# A nanobody interface on a DUF6093 family protein

A leucine exposed on a loop, with an aspartate next to it and another two residues before it, is the most distinctive feature of this site: a greasy knob in acidic surroundings. The target is a DUF6093 family protein from *Propionibacterium freudenreichii*, and the sequence shown may be one domain of it. The binder is a nanobody, a single antibody domain that binds mainly through three loops, CDR1 to CDR3. Structures and outcomes alike are computed, not measured: each change in binding reflects how a structure prediction model scores that variant's interface. Whether any of these designs really binds is unknown.

Target sequence: MAAMTPEMLHKARAAFESTLTDTVTITRPTGTHLDANKTRVTDWTPVWTGAGLVQQSSWQTAVIDKAGLAKIVTTHIAKLPVSADVKPGDRITVTDSLDPANQHTWQVGADHSQGWAVLRRMQVDPV

Starting nanobody sequence: QVQLAESGGGLVQAGGSLRLSCAASGRGYIIIQMGWFRQAPGKERDFVAGIVVPNGKTYYADSVKGRFTITRDNYKNTLYLQMDSLKPEDTAVYYCKGRVLSLDTLERQSVWGQGTLVTVSS

The two are predicted to dock like this:
């Protein structure tokens, strides 16, 4: 089968991006400083703002905690436009969502974009 | 370009009902979200109700939950706000807001209507 044309790719990006319903800000660790209590804190520098959506993944994982108890761990994925400036170690803050329960900050882990030309998919954990 | 036009405001006695409409017009955009906001004299513009267009999920401010119902007619591209059990505290100018995505540039913007006055008398 022929590769996707630039026009088809643009239309696919528009269709996907229409589902990214929230606004997010991405911050990056760029250094540290001492606060008023002489505690070292990370400098989180805004690097990008735009469309996004954090969703619970469709799968769950059971893990064993320190006490030997099984816990169900839910994975979350941040979906972003291909233009987003995001990398592992960043944080994503949902700054504008119709659902107030979504207004959280997330720690960015692995990049799961996997050759999709229409989105960035980043594994995230709650901060 | 997308334009939003509200209608259906007016004067109503407490306990009454009104239905607001917001017609969206224009080409070359996808509407991602629509919603209603209101502004009473001397106050900031407050969220009333909203709908996420791709999945149809709706959200309400606590002050209107159970009394107001937001719906959208995808065929007519029109947003509605059914307001029941109206109170004098609901008196405000009601604004329709849309969040849209340009099909050509993939840029996003917010669009506001001009507002429609709702007055609830005691």
């Amino acid at each position: 089968m022929a590769a996707m044309t630039p026009e088809m790719l643009h239309k696919a990006r528009a269709a996907f991006e229409s589902t990214l319903t929230d606004t997010v800000t991405i911050t990056r660790p760029t250094g540290t400083h001492l606060d008023a209590n002489k505690t070292r804190v990370t400098d989180w520098t805004p690097v990008w703002t735009g469309a996004g959506l954090v969703q619970q993944s469709s799968w769950q994982t059971a893990v064993i905690d320190k006490a030997g108890l099984a816990k169900i761990v839910t994975t979350h994925i941040a979906k972003l436009p291909v233009s987003a400036d995001v990398k592992p170690g960043d944080r994503i803050t949902v700054t504008d969502s119709l659902d107030p329960a979504n207004q959280h900050t997330w720690q960015v882990g692995a990049d799961h974009s996997q050759g999709w030309a229409v989105l960035r998919r980043m594994q995230v954990d709650p901060v | 370009q997308v334009q939003l036009a509200e209608s259906g405001g007016g004067l109503v006695q407490a306990g009454g009902s009104l239905r607001l409409s917001c017609a969206a017009s224009g080409r070359g955009y996808i509407i991602i979200q629509m919603g209603w906001f209101r502004q009473a004299p001397g106050k900031e513009r407050d969220f009333v109700a909203g709908i996420v267009v791709p999945n149809g999920k709706t959200y309400y401010a606590d002050s209107v939950k159970g009394r107001f119902t937001i719906t959208r007619d995808n065929y007519k591209n029109t947003l509605y706000l059914q307001m029941d059990s109206l109170k004098p505290e609901d008196t405000a100018v009601y604004y329709c807001k849309g969040r849209v995505l340009s099909l050509d540039t993939l840029e996003r913007q917010s669009v506001w209507g001009q507002g429609t006055l709702v007055t609830v008398s005691s």

Numbering runs sequentially along each chain, not by an antibody scheme. The target's exposed leucine is L98, and its acidic neighbors are D96 and D99. In the starting prediction, binder residues Q33, F47, V52 and Y59 gather on L98. Binder R99 pairs with target D96 and hydrogen-bonds to T23. Further along CDR3, L101, L106 and R108 lie against a target helix (H10, A14, E17, S18) and the loop after it, while CDR1 residues I30 and I32 reach S18. Each mutant below is compared with the reference, the best-ranked design so far.

## 1. D104->S

The substitution D104->S is in CDR3. D104 hydrogen-bonds to target H10 through its backbone, so its acidic side chain has no listed role. The mutant ranks about the same as the reference, which stays unchanged. S104 keeps the backbone hydrogen bond to H10, although I32 loses its contact with S18. The likely reason for the small effect is that the contact here does not depend on the side chain.

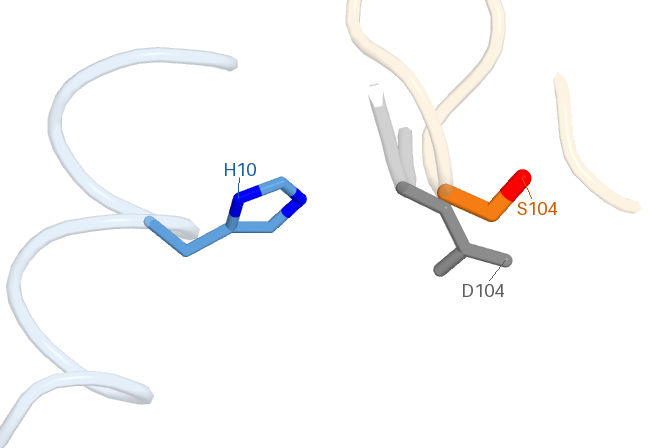
Close-up of D104->S with target residue H10; the old side chain is gray, the new one orange and the target blue. Throughout, dashed lines are the polar contacts of just the one model drawn; the text goes by what most predictions agree on, which may be fewer bonds.

## 2. Y59->M

Y59, in CDR2, lies against target L98 and D99. The substitution Y59->M exchanges its aromatic ring for a flexible, greasy chain. Predicted affinity is far lower, and the reference is kept. The prediction gives no reliable placement for M59, so its contacts cannot be read. Methionine is still hydrophobic, which suggests that grease alone does not replace the tyrosine.

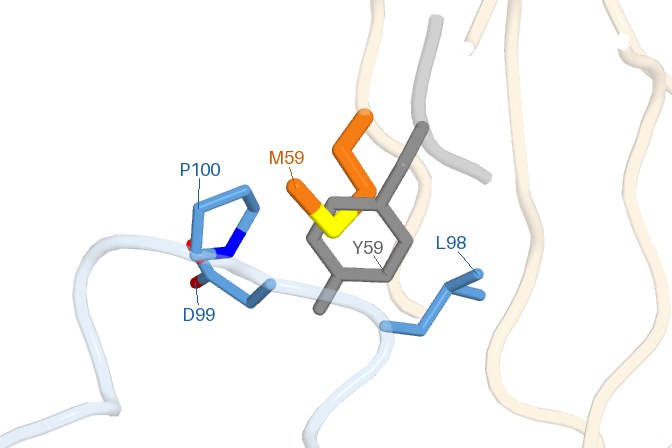
Close-up of Y59->M with target residues L98, D99 and P100.

## 3. Y59->H

At the same position, Y59->H retains an aromatic ring, but a smaller and more polar one. The tyrosine it replaces covers target L98 and D99. This mutant also ranks far worse than the reference, which does not change. H59 is not placed with confidence. A plausible reading is that a small polar ring covers the leucine less well than tyrosine's larger one.

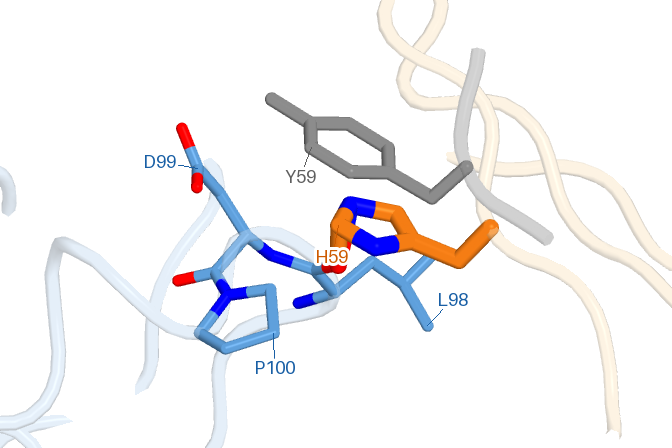
Close-up of Y59->H with target residues L98, D99 and P100.

## 4. I30->M

I30 sits in CDR1 and contacts target S18. The substitution I30->M trades a branched hydrophobic side chain for an unbranched one. The prediction places this mutant far below the reference, which stands. The position of M30 is uncertain. The two side chains are similar in size and greasiness, so the contacts do not explain so large a drop.

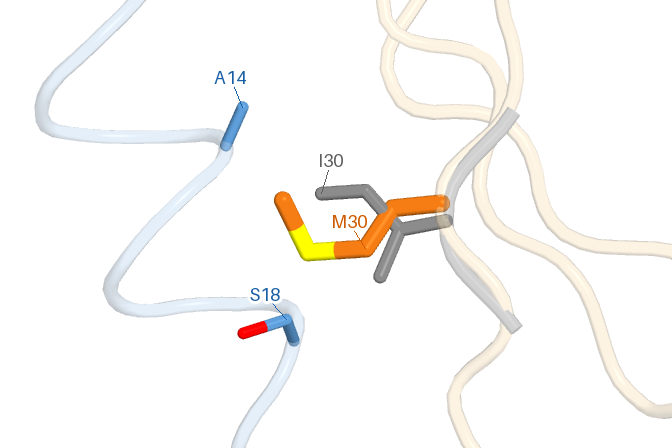
Close-up of I30->M with target residues A14 and S18.

## 5. L103->N

L103, in CDR3, makes a hydrogen bond to target H10 with its backbone. The substitution L103->N puts a polar amide where a hydrophobic side chain was. Predicted affinity falls far below that of the reference, which is retained. No dependable contacts can be assigned to N103. Since the listed bond comes from the backbone, it does not directly explain the loss; the change from greasy to polar may matter.

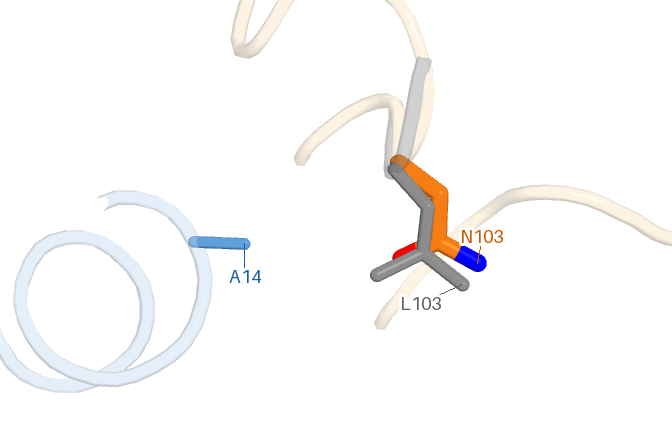
Close-up of L103->N with target residue A14.

## 6. Y59->Q

The substitution Y59->Q returns to the tyrosine over target L98 and D99, this time installing a polar chain with no ring. The mutant ranks far worse, leaving the reference as it was. Q59 has no trustworthy placement. Glutamine offers neither an aromatic surface nor much hydrophobicity, a likely handicap beside an exposed leucine.

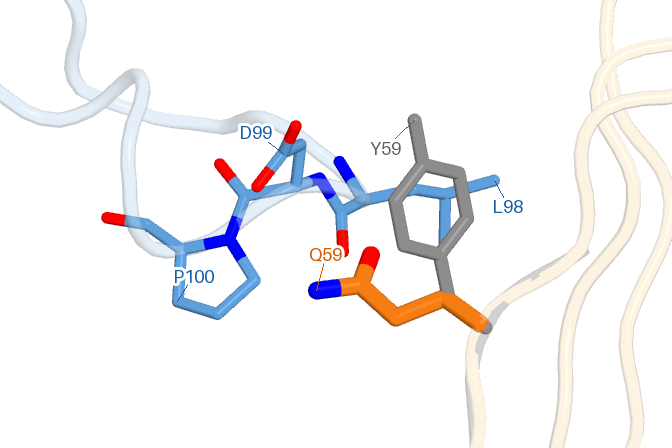
Close-up of Y59->Q, with the variant laid onto the earlier design's pose, and target residues L98, D99 and P100.

## 7. V52->I/D104->N

Two substitutions come together here. V52, in CDR2, rests on target T21 and L98, and V52->I enlarges it slightly while keeping it hydrophobic. D104->N removes a negative charge from the CDR3 residue whose backbone bonds to H10. Predicted affinity is higher, and this double mutant becomes the reference. I52 touches the same two target residues, and N104 keeps the backbone hydrogen bond. A slightly larger greasy side chain suits L98, but the pair was tried only together, so the gain cannot be assigned to either change.

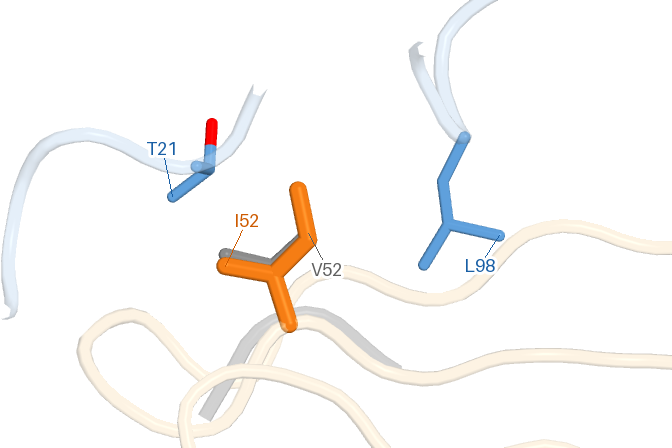
Close-up of V52->I with target residues T21 and L98.

## 8. I32->H/Y59->L/L103->Q

This mutant carries three substitutions. I32, in CDR1, contacts target S18 and T21 and becomes histidine; Y59, over L98 and D99, becomes leucine; L103, with its backbone bond to H10, becomes glutamine. The combination ranks far worse, and the reference is unchanged. None of the three new side chains is placed reliably. Losing the aromatic ring at 59 and the greasy side chain at 103 fits the earlier drops at those positions, but the share due to each substitution, I32->H included, is unresolved.

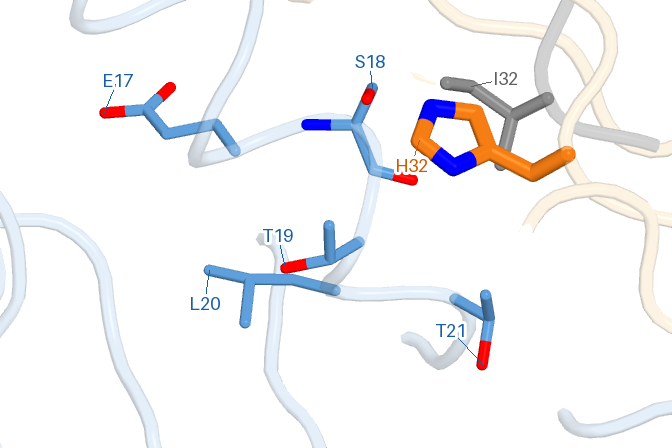
Close-up of I32->H with target residues E17, S18, T19, L20 and T21.

## 9. R108->H

R108, near the end of CDR3, hydrogen-bonds through its side chain to the backbone of target E17 and L20, and also lies against L20 and A51. The substitution R108->H shortens the side chain and weakens its positive charge. Predicted affinity is far lower in this background, and the reference stays. H108 has no clear position. The shorter side chain may be unable to keep the arginine's contacts.

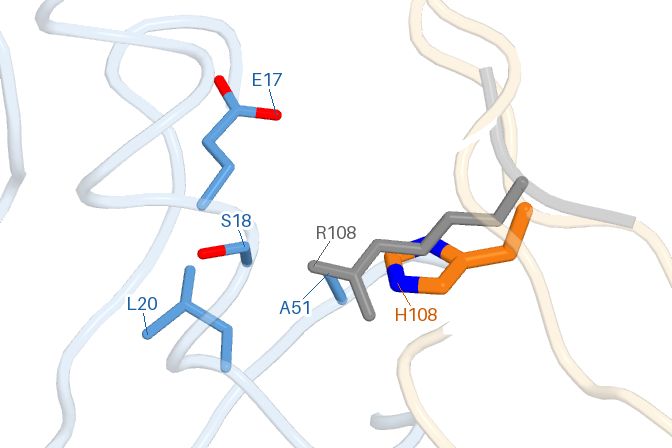
Close-up of R108->H, with the variant laid onto the earlier design's pose, and target residues E17, S18, L20 and A51.

## 10. S110->H

S110, at the end of CDR3, has no steady contact with the target. The substitution S110->H introduces a larger side chain that can carry positive charge. The mutant ranks worse, a plain loss rather than a large one, and is not carried forward. H110 only grazes target D96. Histidine beside an aspartate would ordinarily be reasonable, so the contacts leave the loss unexplained.

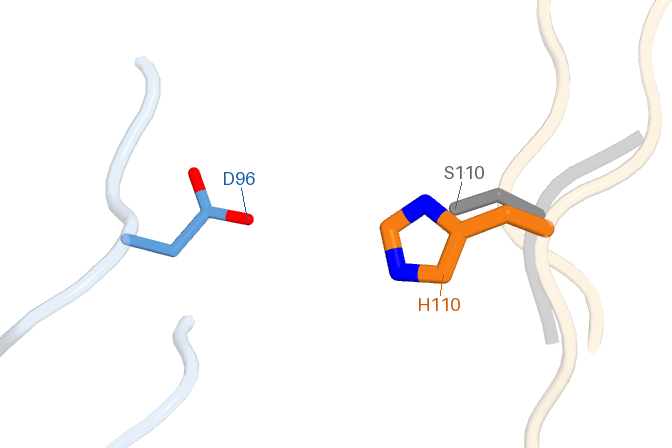
Close-up of S110->H with target residue D96.

## 11. L101->H

L101, in the middle of CDR3, nestles against target A14, E17 and S18 on the helix. The substitution L101->H replaces it with a polar ring. The predicted ranking drops a long way, so the reference remains in place. H101 cannot be located with confidence. Histidine's polarity is a probable drawback where leucine meets the small, greasy A14.

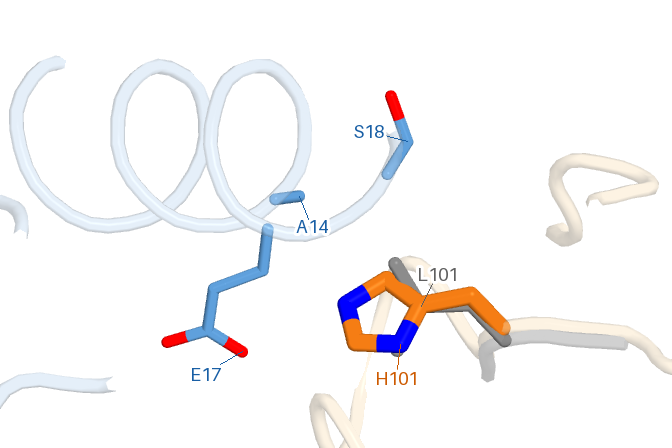
Close-up of L101->H with target residues A14, E17 and S18.

## 12. I32->G/I51->E/N104->S

Three substitutions are combined again. I32, against target S18 and T21, loses its side chain as glycine. I51, a CDR2 residue with a marginal contact to L98, becomes a negatively charged glutamate. N104, whose backbone bonds to H10, becomes serine. The triple mutant ranks far worse, and the reference holds. No new contact can be read with confidence. Serine at 104 made little difference in the starting design, which draws suspicion to the other two: a lost hydrophobic side chain and a negative charge brought near an acidic loop. The data do not separate them.

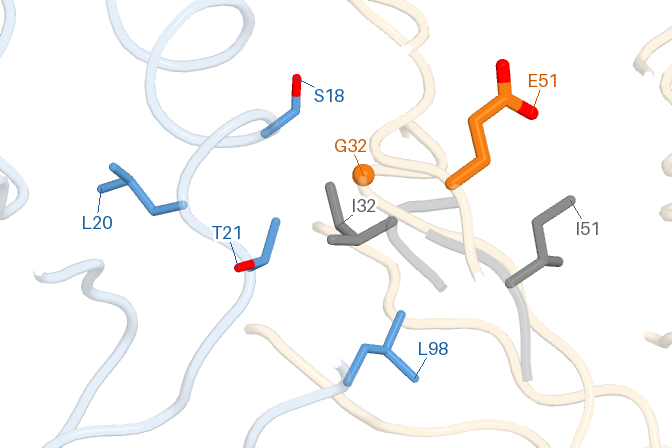
Close-up of I32->G and I51->E with target residues S18, L20, T21 and L98.

## 13. L101->F

L101 is changed once more, with L101->F putting a bulky aromatic ring against target A14, E17 and S18. Predicted affinity is again far lower, and the reference is not replaced. F101 lacks a confident placement. Phenylalanine is as greasy as the position could ask for, so its larger size is the likelier problem.

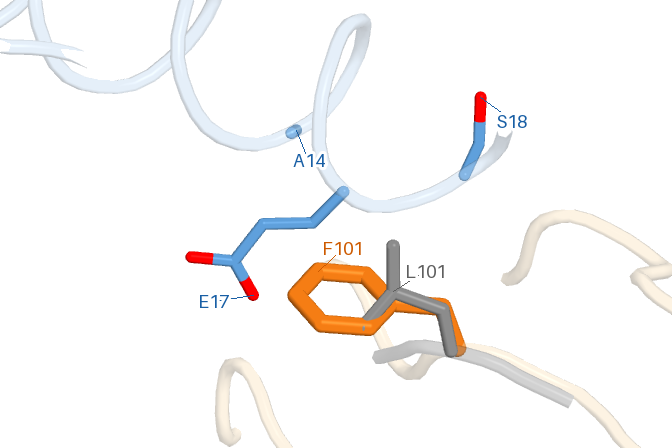
Close-up of L101->F, with the variant laid onto the earlier design's pose, and target residues A14, E17 and S18.

## 14. I30->R

I30 still contacts target S18 from CDR1. The substitution I30->R replaces this hydrophobic side chain with a long, positively charged one. The mutant ranks better and becomes the reference. R30 remains against S18, while R99 loses its hydrogen bond to T23 and its salt bridge with D96. A polar side chain suits the serine's hydroxyl, but the contacts do not show why the gain outweighs those losses.

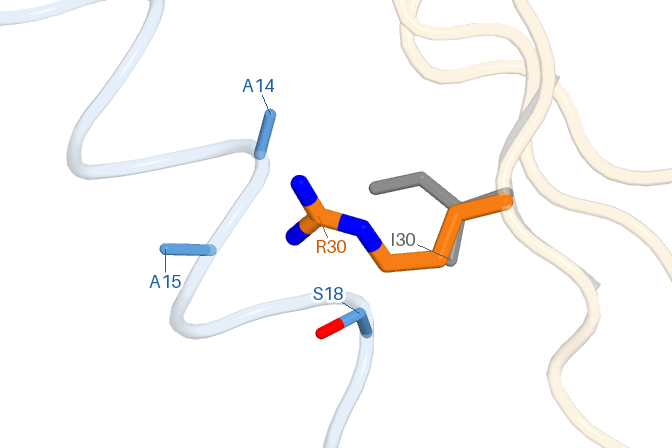
Close-up of I30->R with target residues A14, A15 and S18.

## 15. R108->H

The substitution R108->H is made again, now with arginine at 30. As before, R108 bonds to the backbone of target E17 and L20 and lies against L20 and A51. This time predicted affinity is higher, and the mutant becomes the reference. H108 hydrogen-bonds to E17 and sits against E17 and A51. Elsewhere, R30 gains a hydrogen bond to S18, and R99 gains hydrogen bonds to the backbone of T21 and D22. Histidine is a sensible partner for an acidic glutamate. The opposite result in the earlier background, which differs only at position 30, suggests that the benefit depends on R30.

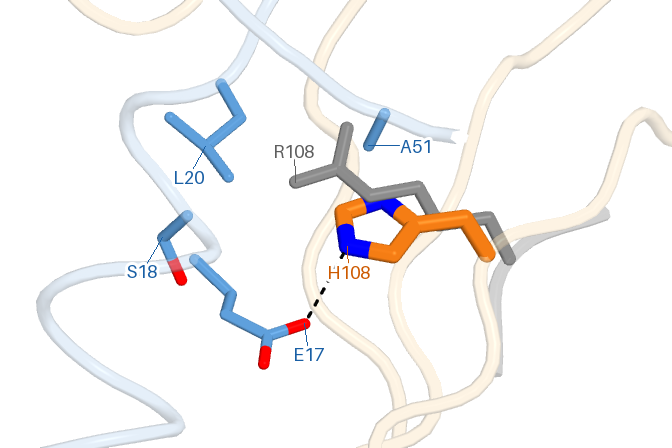
Close-up of R108->H with target residues E17, S18, L20 and A51.

## 16. Q33->S/K57->N/S110->H

Three substitutions enter together. Q33, in CDR1, hydrogen-bonds to the backbone of target T21 and rests on L98; serine shortens it. K57, in CDR2, and S110, in CDR3, have no steady target contact and become asparagine and histidine. The triple mutant ranks better and becomes the reference. S33 keeps only a light touch on L98, N57 remains without a steady contact, and H110 lightly meets T23 and D96. R99 now lies against T21 and regains its salt bridge with D96. That restored charge pairing may help, but no single substitution can be credited, and S110->H alone ranked worse in an earlier background.

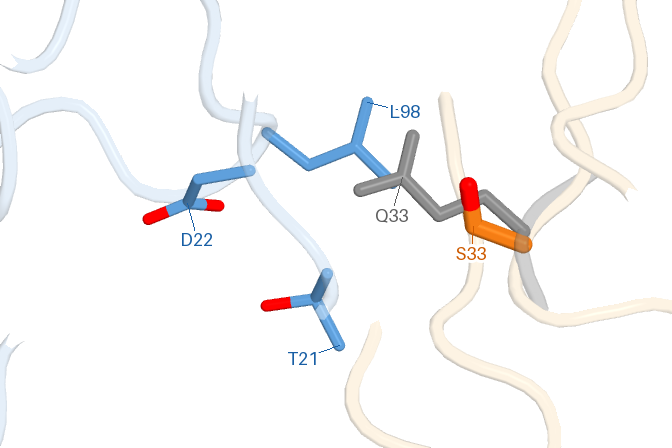
Close-up of Q33->S with target residues T21, D22 and L98.

## 17. I32->V/M34->E

Two CDR1 substitutions are paired. I32, against target S18 and T21, becomes the slightly smaller valine. M34, which has only a faint contact with L98, becomes glutamate. The mutant ranks about the same, so the reference stays. V32 holds both of its predecessor's contacts, E34 still meets L98 only faintly, and R30 adds packing against S18. Valine's similar shape and greasiness plausibly explain why little changes at 32.

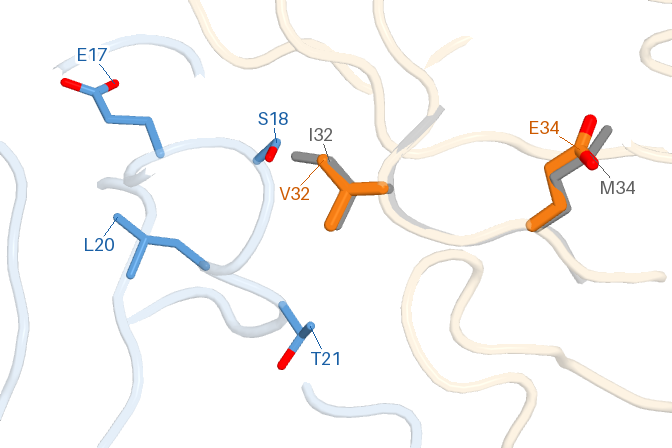
Close-up of I32->V and M34->E with target residues E17, S18, L20 and T21.

## The best-ranked design

The best design overall is the mutant from section 16. It carries I30->R, Q33->S, V52->I, K57->N, D104->N, R108->H and S110->H, and ranks far better than the starting nanobody in the prediction.

Best-ranked nanobody sequence: QVQLAESGGGLVQAGGSLRLSCAASGRGYRIISMGWFRQAPGKERDFVAGIIVPNGNTYYADSVKGRFTITRDNYKNTLYLQMDSLKPEDTAVYYCKGRVLSLNTLEHQHVWGQGTLVTVSS

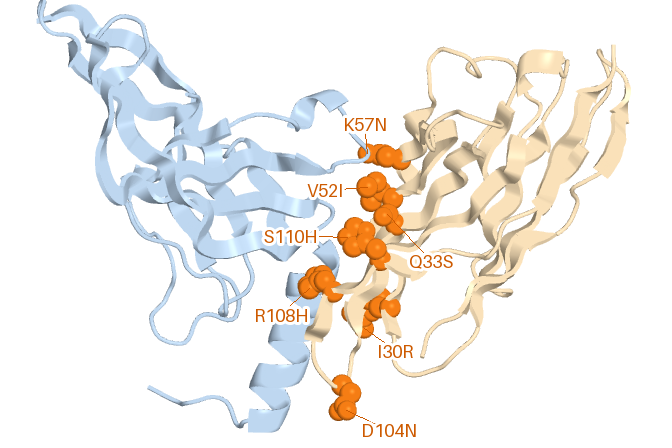
The whole final complex, with the target pale blue, the binder pale orange and the side chains that differ from the start shown as orange spheres.

## What this target wants from a binder

The predictions favor a hydrophobic cover over target L98, formed by F47, I52 and Y59. Position 59 calls for tyrosine: methionine, histidine and glutamine all rank far worse, so neither grease nor a small ring is enough. Isoleucine is well accepted at 52, though its own contribution is unproven.

On the helix, position 101 favors leucine over both a polar ring and a bulkier aromatic one. L106 lies against H10, R13 and A14 but is never varied. Leucine also appears preferable at 103, where asparagine ranks far worse, while 104 tolerates small polar residues because its contact comes from the backbone. At 32, a branched hydrophobic residue seems safe; histidine and glycine appear only in poorly ranked combinations.

The acidic residues favor positive or polar partners. In the best design, R99 pairs with D96 and also bonds to T21, D22 and T23, while K97 forms a second salt bridge with D96. Arginine at 30 bonds to S18, and histidine at 108 bonds to E17. These last two are best considered together, since histidine at 108 ranks far worse when isoleucine occupies 30.

What to avoid, by these predictions, is losing the ring at 59, changing the size or polarity of L101, and, more tentatively, placing a negative charge at 51 near the acidic loop. Histidine at 110 has no fixed value: it ranks worse alone and appears in the best design only alongside other changes.